# Fitting an antibody to parkin's ubiquitin-like domain

Target, the ubiquitin-like domain of the Drosophila melanogaster E3 ligase parkin: LSIYVKTNTGKTLTVNLEPQWDIKNVKELVAPQLGLQPDDLKIIFAGKELSDATTIEQCDLGQQSVLHAI

Starting antibody Fv: VH: EVQLVQSGAEVKKPGESLKISCKGSGYDFTKFKYGWVRQMPGKGLEWMGLINPYFGRAEYSPSFQGQVTISADKSITTAYLQWSSLKASDTAMYYCARVGGRSPGELDSWGQGTLVTVSS VL: DIVMTQTPLSSPVTLGQPASISCRSSQSLLHSNGNNYLSWLQQRPGQPPRLLIYEASNRASGVPDRFSGSGAGTDFTLKISRVEAEDVGVYYCMQGLNRLWTFGGGTKVEIK

Antibody residues are marked HC (heavy chain) or LC (light chain), and unmarked residues belong to parkin. Numbering is sequential along each chain.

At the starting site, the heavy chain covers a loop carrying Q20, W21 and D22 and a helix carrying N25, E28 and L29. The light chain reaches D22, K24, T54 and Q58. All structures and binding outcomes here are computed, not measured. Each mutant is built on the best design so far, the incumbent, and compared with it.

## Mutant 1

Problem: Is predicted binding lower or higher after HC T30L/HC K31I/LC N35S?

Solution: Lower. Beforehand, HC K31 rests against E18, HC T30 grazes W21, and LC N35 has no stable contact. The mutant cannot be placed reliably on parkin, so the cause is unresolved. The starting design stays.

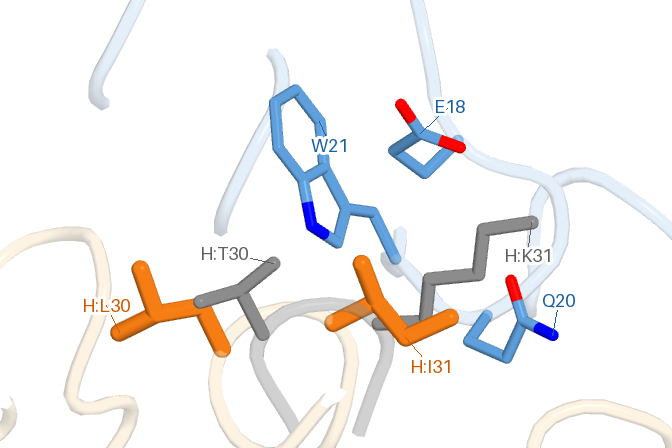
HC T30L/K31I near E18, Q20 and W21, with old side chains gray, new ones orange and target residues blue. Only one of the repeated predictions is pictured each time, with dashes for its possible hydrogen bonds; a bond that most other predictions lack is treated as absent in the text.

## Mutant 2

Problem: Is the HC K33N mutant predicted to bind better than the incumbent?

Solution: Yes, far better, and it becomes the incumbent. This CDR-H1 position trades a salt bridge with D22 for a hydrogen bond to N25. The HC T30 backbone also gains a bond to W21, HC N52 packs against N25, and HC R57 meets P38. The shorter, neutral amide may let the surrounding loops settle more snugly.

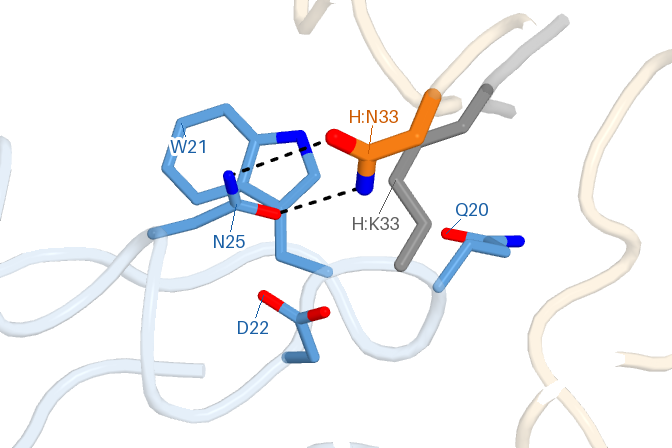
HC K33N beside W21, D22 and N25.

## Mutant 3

Problem: Does HC N33K/HC G56N/LC L100R leave modelled binding better or worse?

Solution: Worse. Lysine recovers the D22 salt bridge but gives up the N25 hydrogen bond. The other two positions make no lasting contact before or after, so the lysine is the likeliest cause, though this mutant does not isolate it.

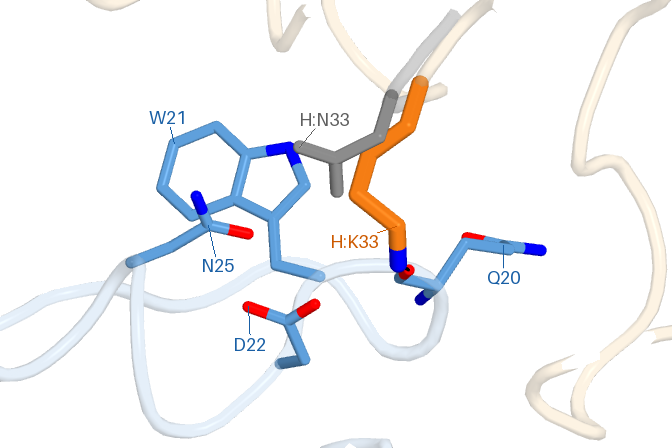
HC N33K beside W21, D22 and N25.

## Mutant 4

Problem: Is computed affinity lower or higher after HC Y54I/HC R57G/LC N33S?

Solution: Higher, and all three replacements carry forward. In CDR-H2, isoleucine only brushes W21, where tyrosine packed. Glycine gives up the arginine's packing and its salt bridges with E28 and D39, but also removes a positive charge near K24. LC S33 loses a faint touch on Q58, and HC N52 loses its hydrogen bond to N25. Relief of repulsion may help, but contacts alone do not explain the gain.

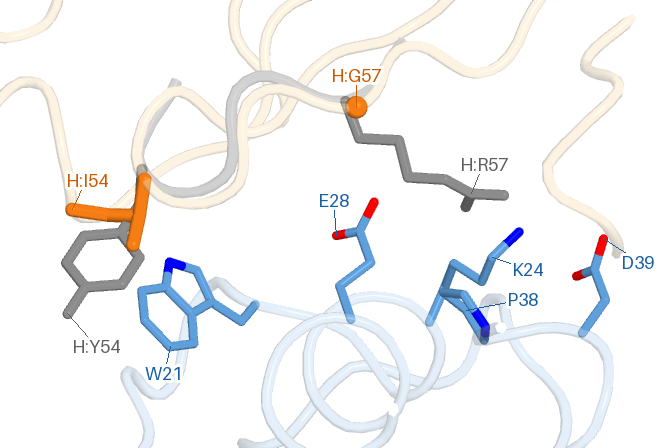
HC Y54I/R57G with W21, K24, E28, P38 and D39.

## Mutant 5

Problem: Should we expect HC V99L to make a better binder?

Solution: Yes, the prediction is better, and this is the new incumbent. Valine at this CDR-H3 position makes no consistent contact, while the longer leucine just reaches Q20. So faint a touch explains little; leucine may instead support the loop's shape.

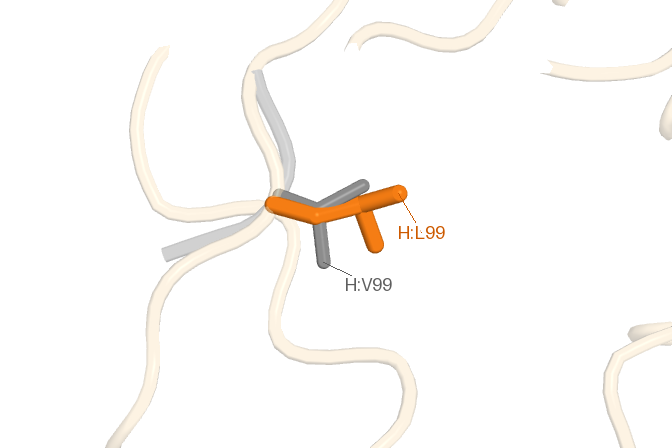
HC V99L, with no target residue near enough to draw.

## Mutant 6

Problem: Does LC E55D leave predicted binding better or worse?

Solution: Neither; it looks about equal, and the incumbent stays. Aspartate, one carbon shorter, only grazes Q58, to which the CDR-L2 glutamate hydrogen-bonds. That bond appears dispensable.

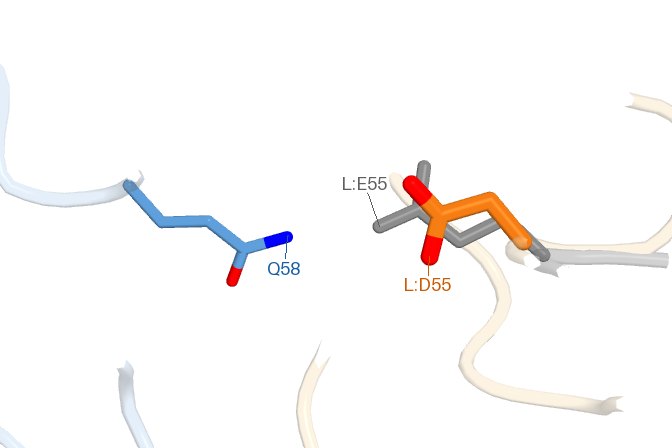
LC E55D beside Q58.

## Mutant 7

Problem: Is modelled binding lower or higher after HC F55Y?

Solution: Lower. The CDR-H2 phenylalanine nestles among W21, N25, E28 and L29. Tyrosine adds hydrogen bonds to N25 but loses W21, and both the HC T30 bond to W21 and HC N52 packing on N25 disappear. Although LC H31 gains a bond to S51, accommodating the hydroxyl seems to disturb a well-packed patch.

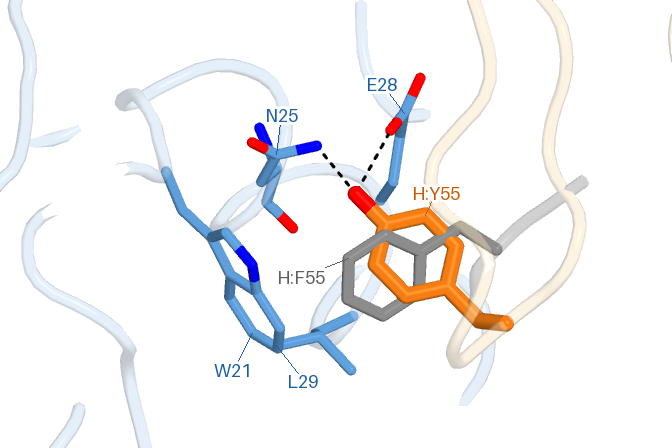
HC F55Y among W21, N25, E28 and L29.

## Mutant 8

Problem: Is HC N33K alone predicted to improve on the incumbent?

Solution: No, it is a poorer binder in the model. Lysine again swaps the N25 hydrogen bond for a D22 salt bridge, and the HC T30 backbone lets go of W21. New contacts from HC N52 to N25 and LC R99 to D52 do not compensate. This isolates the preference for asparagine over lysine, even beside an acidic residue.

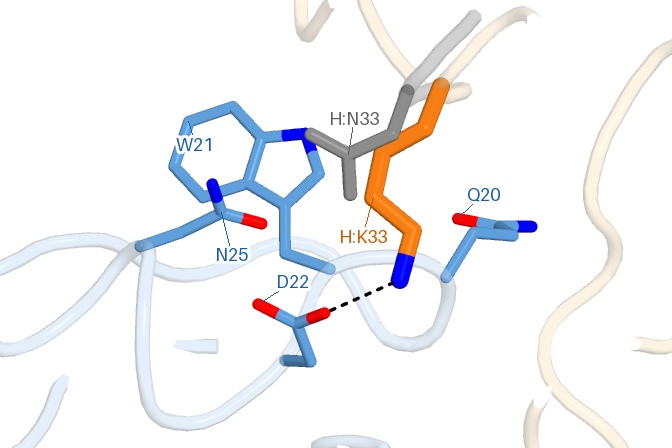
HC N33K with Q20, W21, D22 and N25.

## Mutant 9

Problem: Does LC H31N make computed binding better or worse?

Solution: Neither; it is about level, so histidine stays. This CDR-L1 residue only skims S51 and T54 in the incumbent, and asparagine makes no steady contact. There is probably little to lose here.

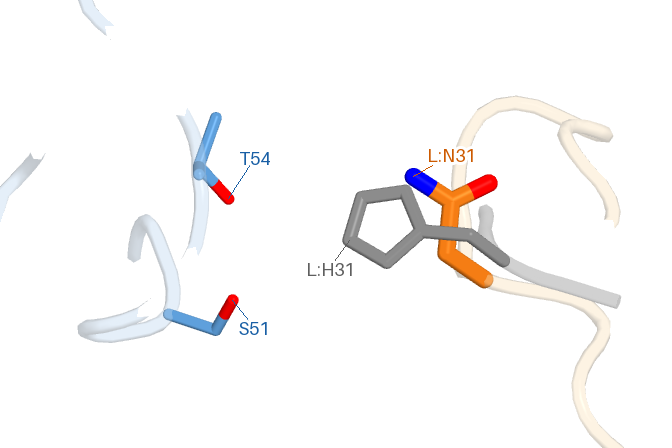
LC H31N near S51 and T54.

## Mutant 10

Problem: Is predicted affinity lower or higher after HC P104R?

Solution: Much lower. The CDR-H3 proline sits against A53 and T55. Arginine keeps A53 and forms a salt bridge with D22, but loses T55. The HC G101 backbone bond moves from T55 to Q20, LC E55 releases Q58, and LC H31 engages T54. This reshuffling suggests that compact, rigid proline holds the loop in place.

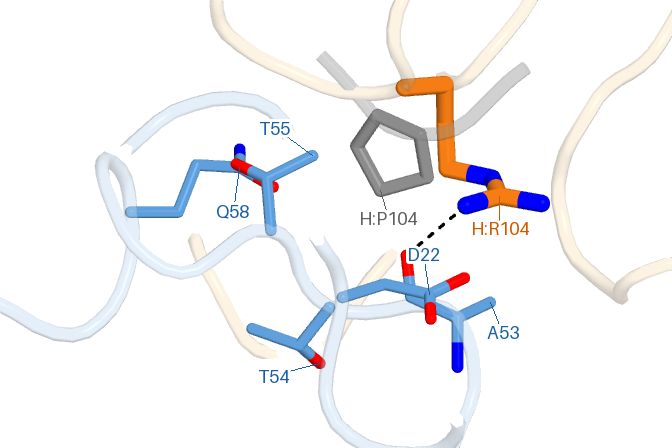
HC P104R with D22, A53, T54, T55 and Q58.

## Mutant 11

Problem: Is HC T30F/HC P104L/LC R99Y expected to bind better than the incumbent?

Solution: No, the prediction is far poorer. In the incumbent, the HC T30 backbone bonds to W21, HC P104 lies against A53 and T55, and LC R99 pairs with D22 while packing on K24 and A53. Losing both the proline and that charge could be costly, but no dependable pose emerges to show which replacement matters.

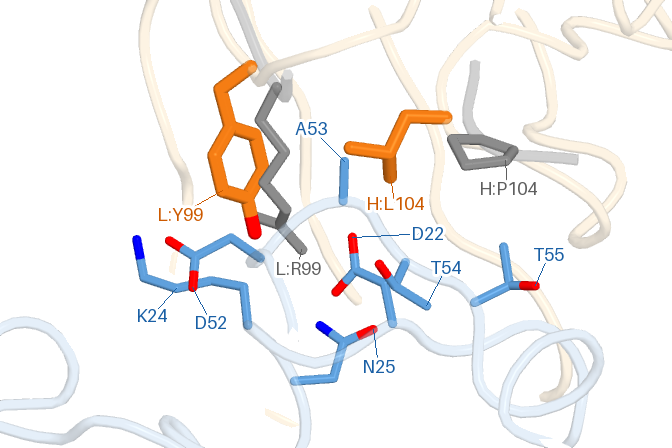
HC P104L/LC R99Y, overlaid on the incumbent's pose, near D22, K24, A53 and T55.

## Mutant 12

Problem: Does HC F32I leave modelled binding better or worse?

Solution: Worse. Both side chains pack against Q20, but the HC G101 backbone loses its bond to T55. Meanwhile HC R102 picks up T55 and E57, and HC K31 forms a salt bridge with E18. The flat CDR-H1 ring may brace CDR-H3 better than branched isoleucine does.

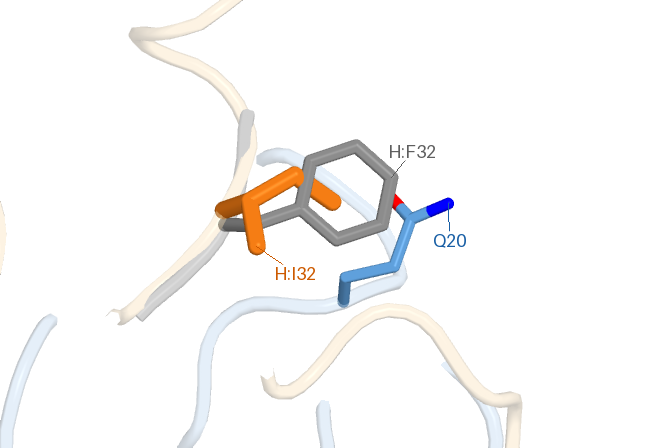
HC F32I beside Q20.

## Mutant 13

Problem: Is computed binding lower or higher after HC N33Y/L99K/R102L?

Solution: Much lower. The original residues provide the N25 hydrogen bond, a light touch on Q20 and a backbone bond to Q58, respectively. Tyrosine may be too bulky for the asparagine's place, but with three replacements and no trustworthy pose, that remains a guess.

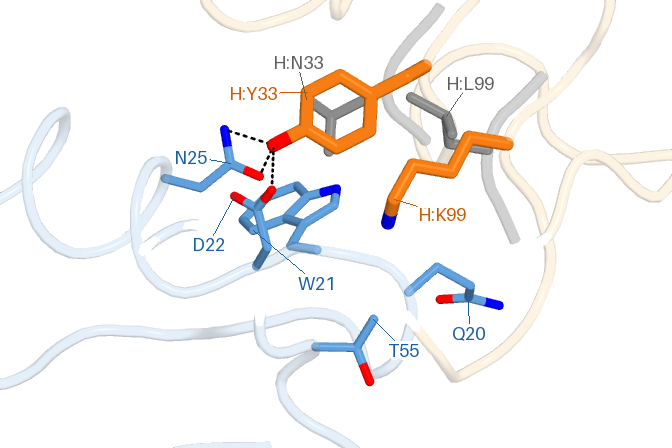
HC N33Y/L99K near Q20, D22, N25 and T55.

## Mutant 14

Problem: Is HC T30F/HC P104S/LC N98I a better binder in the prediction?

Solution: No, a poorer one. Serine hydrogen-bonds to the A53 backbone but lacks proline's packing on T55. HC F30 merely grazes W21, without the earlier backbone bond, and LC I98 loses a faint contact with A53. The HC R102 bond to Q58 also goes. Weaker backbone anchoring is a plausible cause, though no single replacement can be blamed.

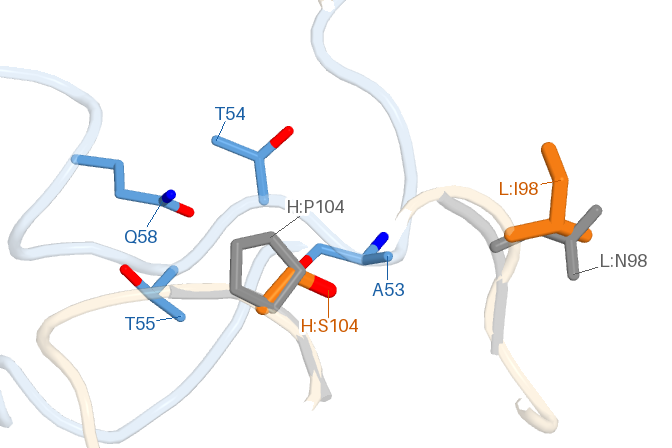
HC P104S/LC N98I near A53, T55 and Q58.

## Mutant 15

Problem: Does LC N98D leave predicted binding better or worse?

Solution: Neither; it is essentially unchanged, and the incumbent stays. Both residues only brush A53 from CDR-L3, so the added charge seems to matter little.

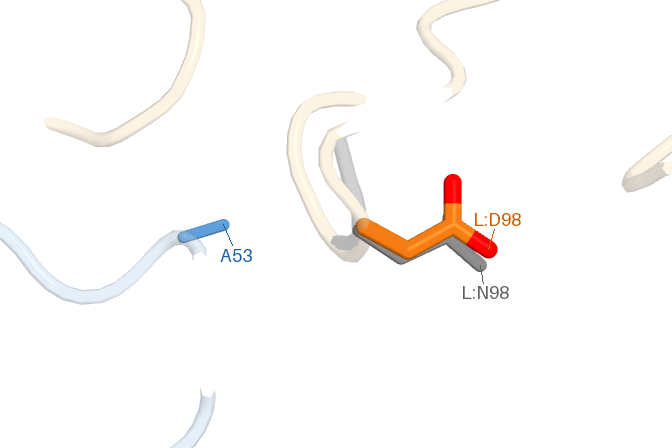
LC N98D beside A53.

## Mutant 16

Problem: Is modelled affinity lower or higher after HC G101V?

Solution: Much lower. Valine keeps the CDR-H3 backbone bond to T55 and adds packing against P19, Q20 and E57. Elsewhere LC R99 gains D52, while HC T30 loses its bond to W21. A branched side chain may crowd this spot or strain a turn that suits glycine.

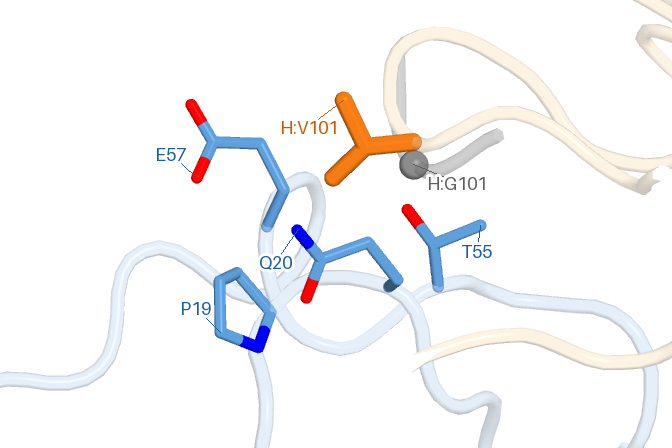
HC G101V among P19, Q20, T55 and E57.

## Mutant 17

Problem: Is HC G101K/LC E55D/LC R99I predicted to beat the incumbent?

Solution: No, it is modelled as far poorer. The replaced residues bond to T55, Q58 and D22, respectively, and the mutant finds no convincing pose. Since LC E55D is about neutral alone, suspicion falls on the bulky lysine, the lost arginine, or both.

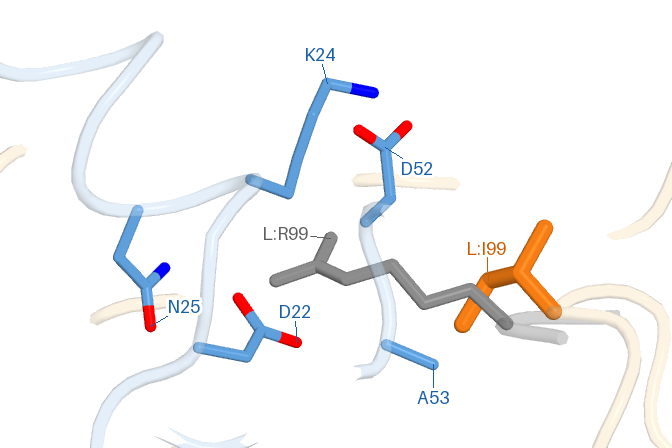
LC R99I, overlaid on the incumbent's pose, near D22, K24 and A53.

## Mutant 18

Problem: Does HC G101S leave computed binding better or worse?

Solution: Worse. Serine retains the T55 backbone bond, packs against P19, Q20 and E57, and hydrogen-bonds to E57. These added contacts do not explain the decline, but a smaller penalty than valine's fits a position that needs glycine's size or backbone freedom.

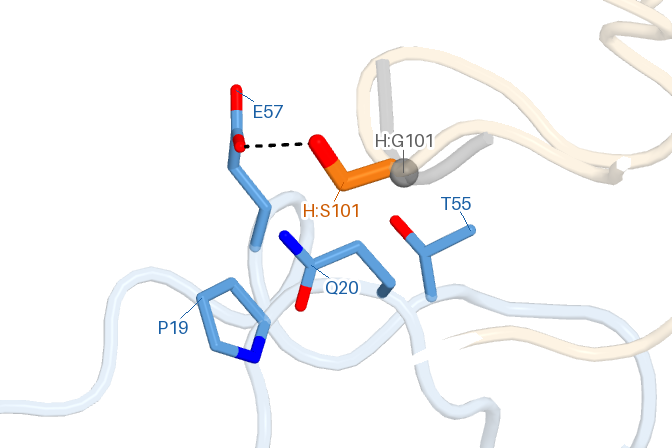
HC G101S among P19, Q20, T55 and E57.

## The resulting design

The overall best is mutant 5, which carries HC K33N/Y54I/R57G/V99L and LC N33S. It has a confidently modelled interface and is predicted to bind far better than the start.

Its sequence: VH: EVQLVQSGAEVKKPGESLKISCKGSGYDFTKFNYGWVRQMPGKGLEWMGLINPIFGGAEYSPSFQGQVTISADKSITTAYLQWSSLKASDTAMYYCARLGGRSPGELDSWGQGTLVTVSS VL: DIVMTQTPLSSPVTLGQPASISCRSSQSLLHSSGNNYLSWLQQRPGQPPRLLIYEASNRASGVPDRFSGSGAGTDFTLKISRVEAEDVGVYYCMQGLNRLWTFGGGTKVEIK

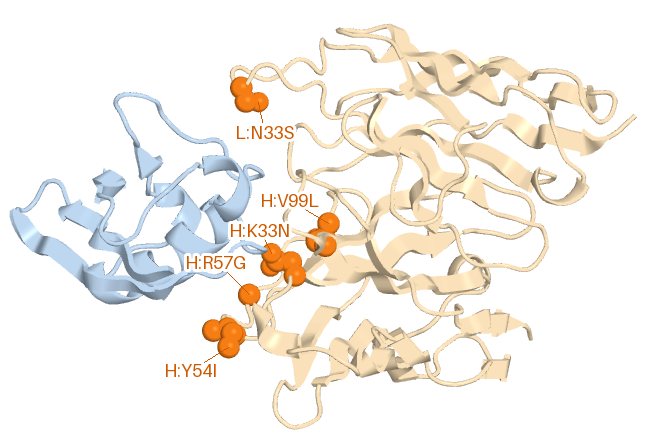
The final complex, with parkin pale blue, the antibody pale orange and side chains changed from the start as orange spheres.

## What this target wants

Around W21 and N25, the predictions favor a small amide at HC N33 and phenylalanine at HC F55, with another ring, HC F32, against Q20. Near A53 and T55, they favor a compact CDR-H3 that keeps HC G101 and HC P104. Leucine is preferred to valine at HC 99, while HC I54, HC G57 and LC S33 are supported only as a group.

The modelled interface also uses salt bridges from LC R99 to D22 and HC E59 to K24, aromatic contacts from LC Y37 to Q58 and LC W101 to A53, and backbone bonds to W21, T55 and Q58. Their individual contributions are untested. Mild replacements at LC H31, LC E55 and LC N98 make little predicted difference.

The predictions argue against lysine at HC 33, tyrosine at HC 55, arginine at HC 104 and even a small side chain at HC 101. Each adds an attractive-looking contact yet lowers expected binding, which suggests that this surface rewards well-seated loops more than an extra bond.